The target is a DUF2577 domain-containing protein from Faecalibacterium, possibly just one domain of it.

Target sequence: MEANSLKGLFQGLIPPGSAILQGTVTKDDPLEITAANDSKLVISGEQLIVPWHLTDYTTHADYTMGDKGELRDETYTKVDGEHQHVDSRGGDTSKVKHKHYVEKLNAYKMTLKVYNHLQKDDLVYLLSINNGKLYYVLDRVAGQVAGKDI

Starting minibinder sequence: GRRRLSRAELREEDLRVFFRQFEELADRYLREQERLERITDPRERAREKRRVKRELADELSELFAALEEAFGEEELRAFLRSR

Structure prediction before any mutation:
């Protein structure tokens, strides 16, 4: 009752000529999505609109580890030429090739490449607009997307 | 009649406005597609089609994000899952 009642209420709010559907990505290049409720409805090309975050995109971010943040696995600097340090008592270490453990990472205006394009077999929610003349991908349905692990 | 709407009635009206806005954006895009088909240079036509499509995707994405914030992300996601 409640679930069917809520679904009925929300469907009554969608204007005539629009609908929410589910679909499966059946090809990822060029992108094709087949509607779950009609296997003959194949959506592609200019009628299929995909938001930027469901593509491979480049962005920029600051990254600051919080007090309780830690790098996953031990992280070290690259081994470089011989150098030495002054220890905490003022003595010098030997000149040797070595690496340093990185305990924290803070980065300013780093460039990120995010690989998030839709792939074959991804499940998506679609908004059908204007009697099926245009389809907008709202987002992935949870499942095979790496975001479920994140 | 509905000068003093309840909170639930206000959310319902907001949802109708959002879906109308999705339709208005789509109608504008479809008119732009018709205009772009009249561009005779195939390379210019393809570039303009890609630009307009990207702009629409950005606008729809912003509108959907606003819908999620206004309606409640969890409630909207539950509705989508019930589809």
């Amino acid at each position: 009752m409640e679930a069917n009642s809520l679904k009925g209420l929300f469907q009554g709010l969608i204007p005539p000529g629009s609908a929410i559907l589910q679909g499966t990505v059946t090809k990822d290049d060029p992108l094709e999505i087949t509607a779950a409720n009609d296997s003959k409805l194949v959506i592609s090309g200019e009628q299929l609109i995909v938001p930027w975050h469901l593509t491979d995109y480049t962005t920029h971010a600051d990254y600051t580890m919080g007090d309780k943040g830690e790098l996953r696995d031990e992280t070290y600097t690259k081994v470089d030429g011989e150098h030495q340090h002054v220890d905490s008592r003022g003595g010098d270490t030997s000149k040797v090739k070595h690496k340093h453990y990185v305990e924290k990472l803070n980065a300013y205006k780093m460039t990120l490449k995010v690989y998030n394009h839709l792939q074959k077999d991804d499940l998506v929610y679609l908004l059908s607009i204007n009697n099926g003349k245009l389809y907008y991908v709202l987002d992935r349905v949870a499942g095979q997307v790496a975001g479920k692990d994140i | 009649g509905r000068r003093r709407l309840s909170r639930a009635e206000l959310r319902e009206e907001d949802l109708r406005v959002f879906f109308r806005q999705f339709e208005e954006l789509a109608d504008r895009y479809l008119r732009e597609q018709e205009r772009l088909e009249r561009i005779t240079d195939p390379r210019e036509r393809a570039r303009e089609k890609r630009r307009v499509k990207r702009e629409l995707a950005d606008e729809l994405s912003e509108l959907f994000a606003a819908l999620e914030e206004a309606f409640g992300e969890e409630e909207l996601r539950a509705f989508l899952r019930s589809r």

All structures and outcomes here are computed predictions, and none comes from an assay.

Q: What does Lys53Asn/Arg83Ala do to the starting binder? Lys53, in helix 2, hydrogen-bonds to the backbone of the target's Gly45 and Leu48 and rests on Ile49. The terminal Arg83 touches the target's Gln11 and Ile20, bonds to the Ile20 backbone and lies near the like-charged Lys7.

A: The candidate is predicted to impair binding severely and cannot be placed reliably on the target. Asparagine may be too short to reach lysine's backbone partners, though the two substitutions are not tested separately.

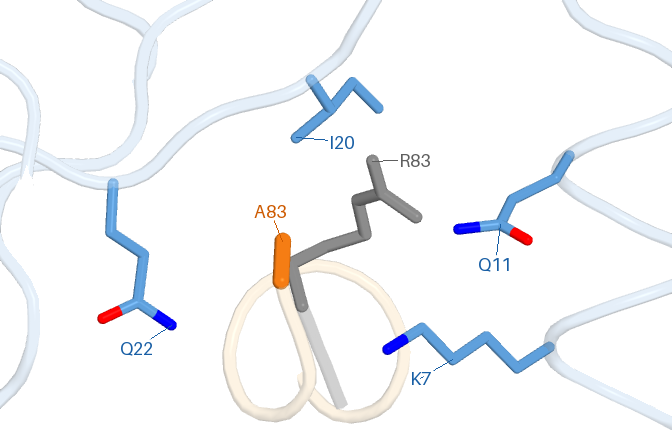
Arg83Ala, laid onto the earlier pose near target Lys7, Gln11 and Ile20, with the old side chain gray, the new one orange and target residues blue. Here and below, any dashes link polar atoms that lie close in one sampled model; the text follows the consensus of the predictions, so the two can differ.

Q: How does Glu12Ala fare? The binder's Glu12, in helix 1, lies against the target's Leu13.

A: It is expected to reduce affinity, so the starting design stays. Ala12 only grazes the target's Leu9 and Leu13. Glutamate's carbon stem probably supplies nonpolar contact that a methyl group fails to replace in this setting.

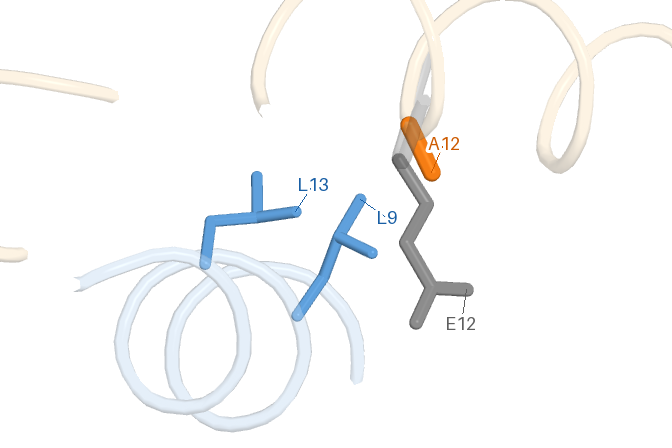
Glu12Ala beside target Leu9 and Leu13.

Q: What about Lys53Asn/Ser61Phe/Leu80Phe? Lys53 holds the target's backbone at Gly45 and Leu48, Ser61 in helix 2 makes a backbone hydrogen bond to target Tyr136, and Leu80 in helix 3 sits against target Ile20 and Tyr125.

A: This candidate is far inferior by the score, with no dependable binding geometry. Lys53Asn is again a suspect, and a rigid ring may fit poorly in leucine's place, but neither is isolated.

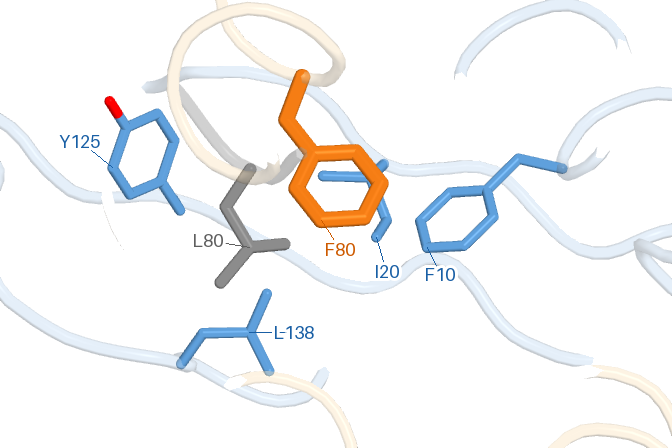
Leu80Phe among target Phe10, Ile20, Tyr125 and Leu138.

Q: What follows from Phe64Trp/Phe71Leu? Both residues belong to the binder's helix 2, with Phe64 against target Leu138 and Phe71 against target Phe10.

A: The pair is predicted to stabilize the complex and is carried forward. Trp64 still covers Leu138, Leu71 meets the target's Leu6 instead, and the binder's Phe22 gains contact with target Tyr136. Enlarging one hydrophobic side chain while shrinking another may seat the helices better, though the credit cannot be divided.

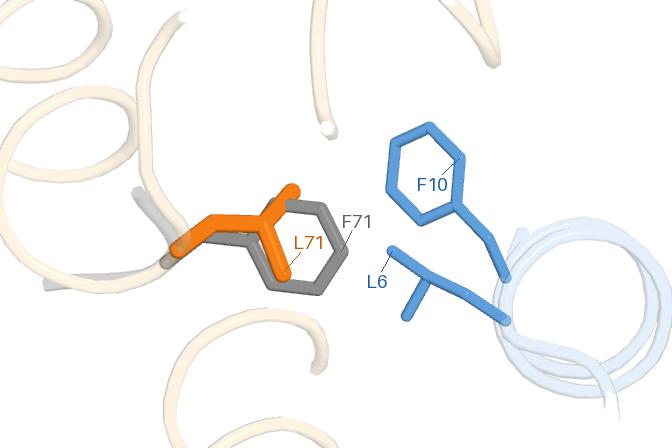
Phe71Leu with target Leu6 and Phe10.

Q: How does the best design so far respond to Phe22Tyr/Glu23Phe/Leu80Phe? In helix 1, Phe22 contacts the target's Leu127 and Tyr136, and Glu23 its Pro15. Leu80 rests on target Ile20 and Tyr125.

A: The modelled interaction gets much weaker, and its arrangement becomes uncertain. Each substitution adds bulk at an existing contact, and Tyr22 brings a hydroxyl to a largely nonpolar patch. Crowding is plausible, but where it would arise is unresolved.

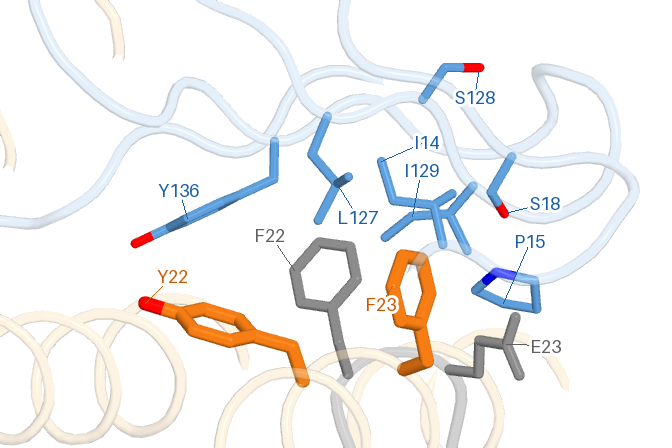
Phe22Tyr/Glu23Phe near target Pro15, Leu127, Ile129 and Tyr136.

Q: What happens with Ser61Tyr? The binder's Ser61 contributes only its backbone hydrogen bond to target Tyr136.

A: It is expected to enhance affinity, making this the best design so far. Tyr61 retains that bond and reaches the target's Pro51, Trp52 and His53. These loop residues offer ring surfaces, which a larger, less polar side chain probably covers better than serine can.

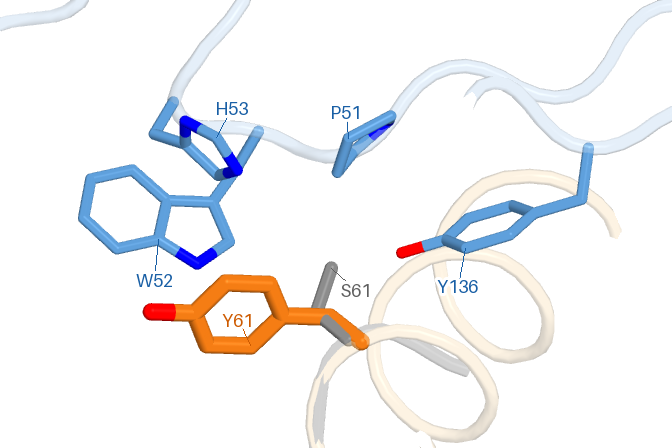
Ser61Tyr with target Pro51, Trp52, His53 and Tyr136.

Q: Where does Asp27Ser/Lys53Gln lead? Asp27, in helix 1, hydrogen-bonds to target Asn130, while Lys53 engages the target's Gly45, Leu48 and Ile49.

A: Predicted binding is essentially unchanged, and the pair is not kept. Gln53 preserves lysine's contacts, suggesting that reach and a hydrogen-bond donor matter more than charge. Ser27 only brushes Asn130, but the binder's Glu23 may compensate by bonding to target Ser18 and the Asn130 backbone and touching Ile129.

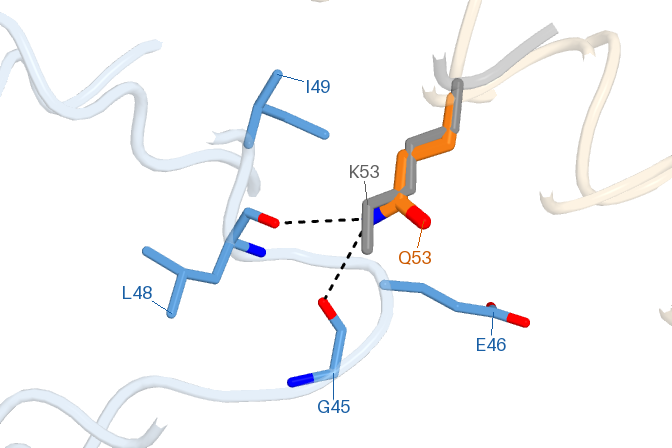
Lys53Gln beside target Gly45, Glu46, Leu48 and Ile49.

Q: What is the effect of Tyr29Phe? Tyr29, in helix 1, hydrogen-bonds to the backbone of target Glu46 and leans on target Ile49 and Leu134.

A: The substitution is predicted to destabilize the complex. Of those contacts, Phe29 retains only Leu134, and a new bond from the binder's Arg77 to the backbone of target Arg140 does not offset the loss. The hydroxyl likely both anchors the ring and positions it over Ile49.

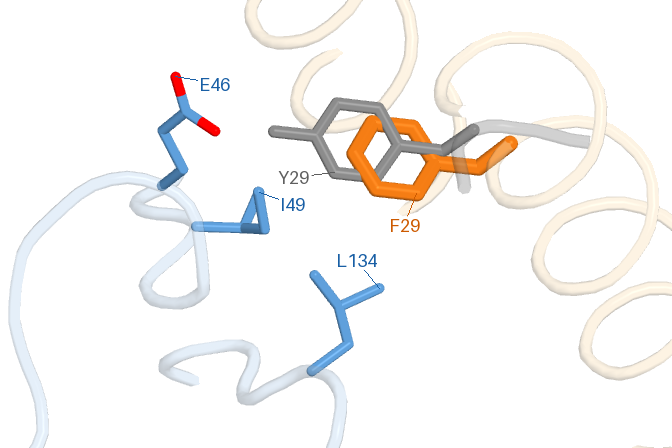
Tyr29Phe with target Glu46, Ile49 and Leu134.

Q: How does Glu23Lys/Phe79Pro turn out? Glu23 touches target Pro15, and Phe79, in helix 3, nestles against the target's Phe10, Gln11 and Ile20.

A: It is expected to reduce affinity sharply, and no trustworthy pose emerges. Proline lacks the backbone NH that a helix relies on, so it could distort helix 3 as well as removing a large hydrophobic contact. The charge reversal at binder position 23 may also contribute.

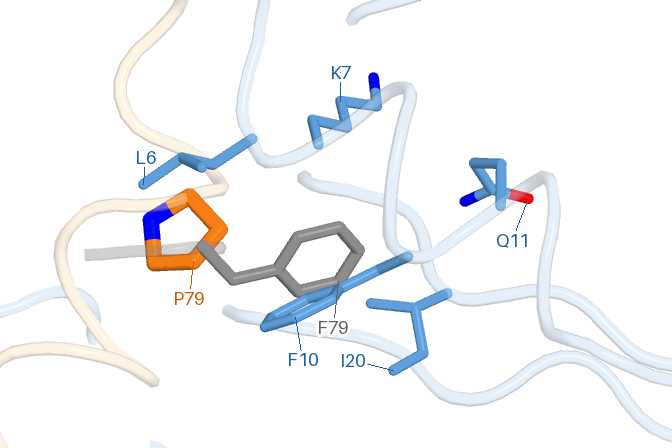
Phe79Pro near target Phe10, Gln11 and Ile20.

Q: What comes of Ala8Trp/Glu12Trp in helix 1? Ala8 has no consistent contact with the target, while Glu12 meets its Leu13.

A: The candidate is about level by the score and is set aside. Trp8 reaches target Leu6 and Leu9, Trp12 covers Leu9 and Leu13, and the binder's Tyr29 gains a bond to target Glu46. However, the binder's Leu15 leaves target Phe10, and its Lys49 loses a salt bridge to Glu46. The gains and losses may cancel.

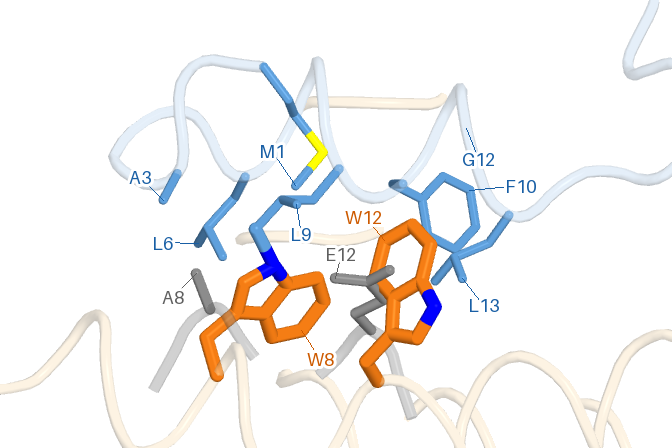
Ala8Trp/Glu12Trp alongside target Leu6, Leu9 and Leu13.

Q: And Phe79Leu? The binder's Phe79 ring contacts target Phe10, Gln11 and Ile20.

A: The modelled interaction is about as strong as before, so Phe79 stays. Leu79 meets the target's Leu6, Lys7 and Phe10. Helix 1 trades contacts too: Arg11 and Leu15 pick up target Leu6, Phe19 replaces Glu12 and Leu15 on target Leu13, and Ala26 leaves target Ile129. This region seems able to accommodate another helix-friendly hydrophobic residue by rearranging.

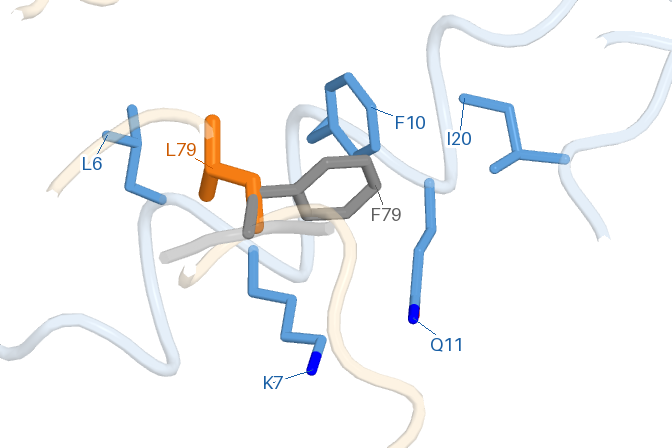
Phe79Leu among target Leu6, Lys7, Phe10, Gln11 and Ile20.

Q: What does Gln33Ala change? Gln33, in the binder's helix 1, only skims target Glu46.

A: It is predicted to impair binding. Ala33 makes no lasting target contact, and the binder's Tyr29 loses both its bond to the Glu46 backbone and its contact with target Ile49. Gln33 may therefore act indirectly, supporting the tyrosine one helical turn away.

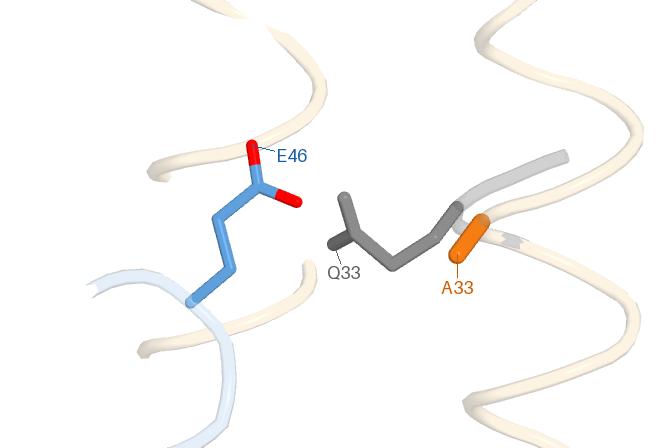
Gln33Ala near target Glu46.

Q: How does Ala57Asn compare? Ala57, in helix 2, lightly touches the target's Ile49, Val50, Pro51 and Tyr136.

A: It is predicted to destabilize the complex greatly. Asn57 presses on Ile49 and Pro51 and bonds to the Val50 backbone, while the binder's Arg77 bonds to the backbone of target Arg140. Yet the binder's Tyr29 loses Ile49. The new contacts alone don't explain the drop; a larger, polar group may be costly to bury in this tight space.

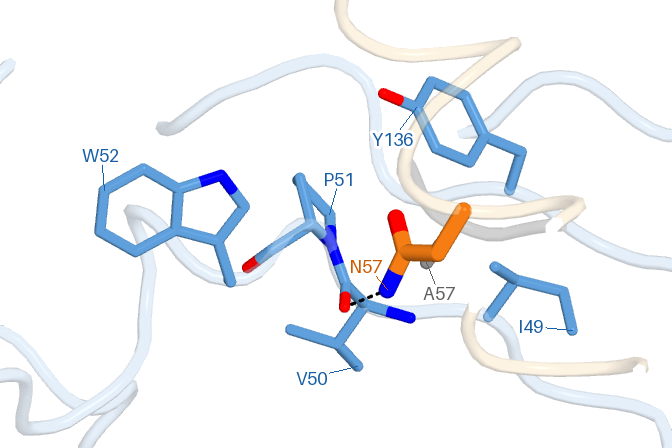
Ala57Asn with target Ile49, Val50, Pro51 and Tyr136.

Q: What about Lys49Phe/Leu56Ile/Leu80Phe? In helix 2, Lys49 forms a salt bridge with target Glu46, and Leu56 contacts target Ile49. Leu80 lies against target Ile20 and Tyr125.

A: The modelled interaction gets far weaker, with no convincing placement of the binder. Phenylalanine cannot keep the salt bridge. Every candidate carrying Leu80Phe has also fared very poorly, which casts suspicion on that ring, although it never appears alone.

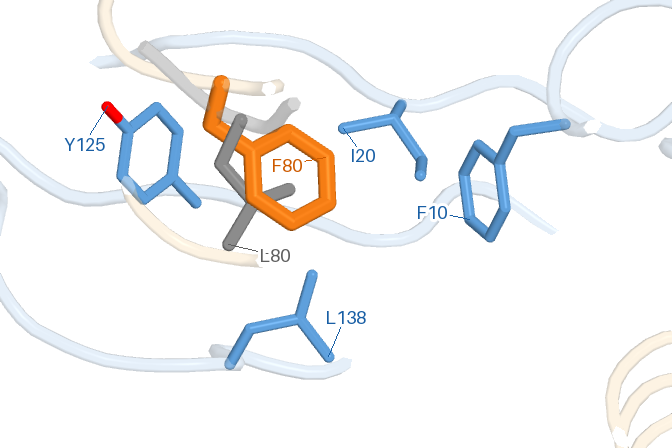
Leu80Phe near target Phe10, Ile20, Tyr125 and Leu138.

Q: What results from Tyr61Val? The binder's Tyr61 covers target Pro51, Trp52 and His53 and makes a backbone bond to Tyr136.

A: Expected affinity hardly moves, and Tyr61 is retained. Val61 keeps all of those contacts. The advantage over serine thus seems to come from nonpolar contact with the loop, with no special need for an aromatic ring or hydroxyl.

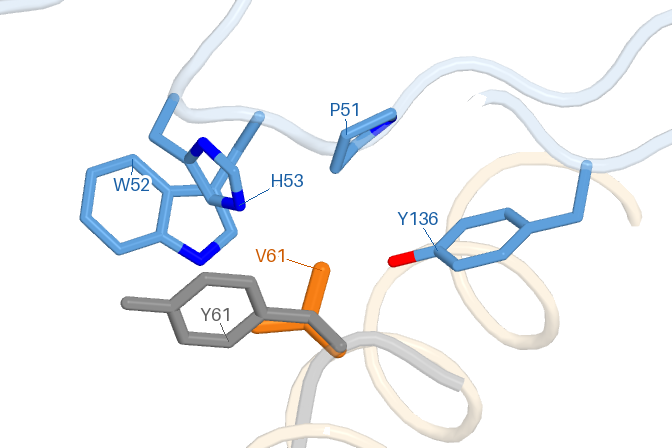
Tyr61Val beside target Pro51, Trp52, His53 and Tyr136.

Q: How does Leu56Val/Leu60Met/Arg83Ala fare? In helix 2, Leu56 touches target Ile49 and Leu60 touches target Tyr136. Arg83 now hydrogen-bonds to target Gln11 and rests against it and Ile20.

A: The candidate is predicted to improve binding and becomes the best design so far. Val56 draws back from Ile49, while Met60 spans both Ile49 and Tyr136. Ala83 keeps Ile20, and the binder's Arg77 gains a bond to the backbone of target Arg140. Flexible methionine may use the room valine frees, though no substitution is isolated. Arg83Ala is tolerated here, pointing further toward Lys53Asn as the trouble in the first candidate.

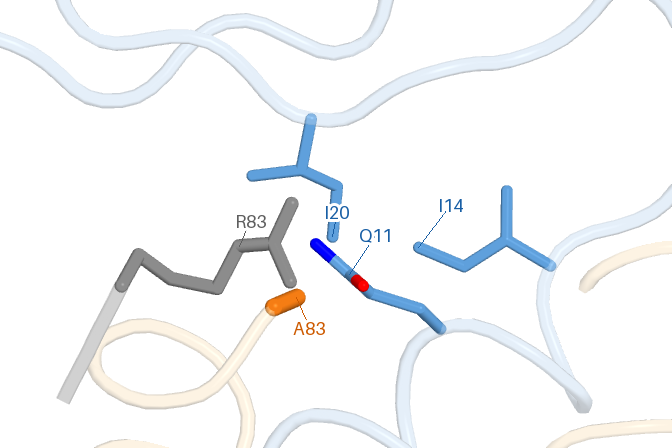
Arg83Ala near target Gln11, Ile14 and Ile20, with the old binder laid onto the new pose.

Q: What happens with Arg11Ile/Glu12Ala/Arg81Ala? In helix 1, Arg11 has no stable target contact and Glu12 touches target Leu13. Arg81, in helix 3, grazes target Tyr125.

A: Predicted stability stays much the same, and the set is not adopted. Ile11 reaches target Phe10, Ala81 brushes Lys7, and Ala12 now sits against Leu13, so alanine's earlier penalty may depend on context. The binder's Glu75 and Ala78 gain target Leu6. Against that, its Glu23 leaves target Pro15, its Glu68 nears the like-charged Asp139, and its Arg77 loses both Asp139 and Arg140. Added nonpolar contact may balance these losses.

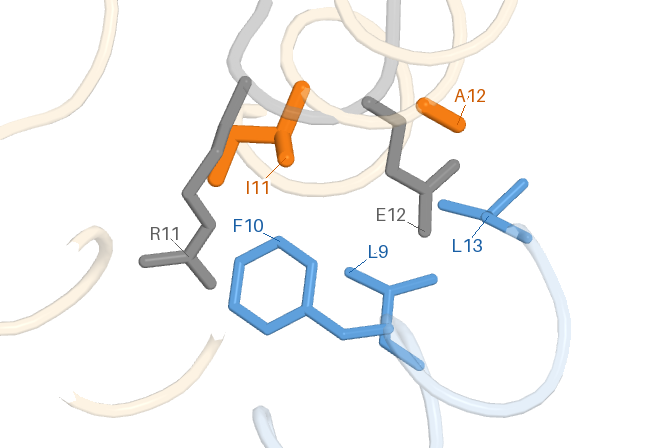
Arg11Ile/Glu12Ala with target Leu9, Phe10 and Leu13.

Q: What does Arg16Leu/Ala26Gly do? In the binder's helix 1, Arg16 lies against target Leu13 and Ala26 against target Ile129.

A: It is neither superior nor inferior by the score and is not carried forward. Leu16 keeps Leu13, while Gly26 only skims the target's Ile129, Asn130 and Leu134. The binder's Glu23 swaps Pro15 for hydrogen bonds to Asn130, and its Leu30 gains Leu134, perhaps making up for the missing methyl group.

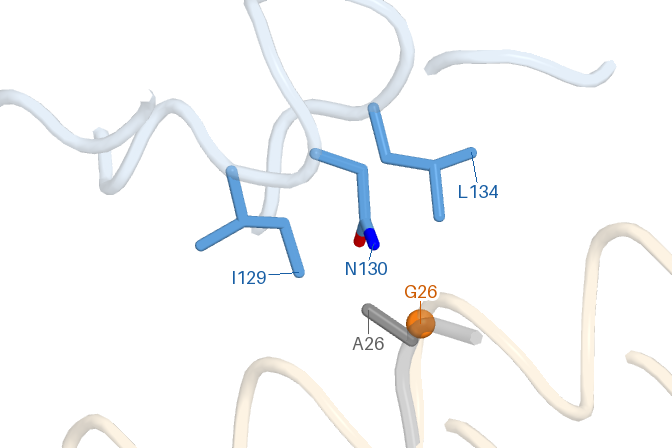
Ala26Gly near target Ile129, Asn130 and Leu134.

The overall best design carries Leu56Val/Leu60Met/Ser61Tyr/Phe64Trp/Phe71Leu/Arg83Ala. It is far superior to the start by the score, and its interface is predicted with confidence.

Final sequence: GRRRLSRAELREEDLRVFFRQFEELADRYLREQERLERITDPRERAREKRRVKREVADEMYELWAALEEALGEEELRAFLRSA

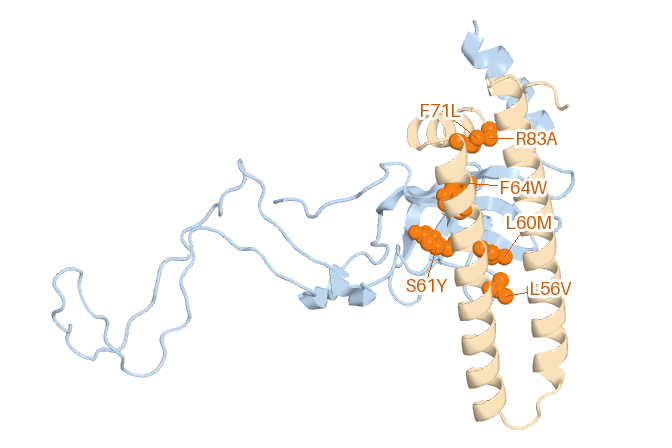
The final complex, with the target pale blue, the binder pale orange and side chains that differ from the start as orange spheres.

For this target, the predictions favor broad hydrophobic coverage. The binder's Phe18, Phe19 and Phe22 gather around target Leu127, Met60 bridges target Ile49 and Tyr136, and Trp64 covers target Leu138 and bonds to its backbone. Phe79 and Leu80 together cover the target's Phe10, Ile14, Ile20 and Tyr125. Binder position 61 does well with tyrosine or valine against target Pro51, Trp52 and His53, and position 12 with a side chain that stays in touch with target Leu13.

The favored polar anchors are Tyr29, apparently supported by Gln33, and a long donor such as lysine or glutamine at binder position 53, both bonding to the target's backbone between Gly45 and Leu48. The binder's Lys49 and Arg77 pair with target Glu46 and Asp139, though their individual worth is untested.

The predictions favor keeping binder position 57 small, and argue against removing the Tyr29 hydroxyl or trimming Gln33. Asn53, Pro79 and Phe80 also look worth avoiding, with the caveat that each appears only alongside other substitutions.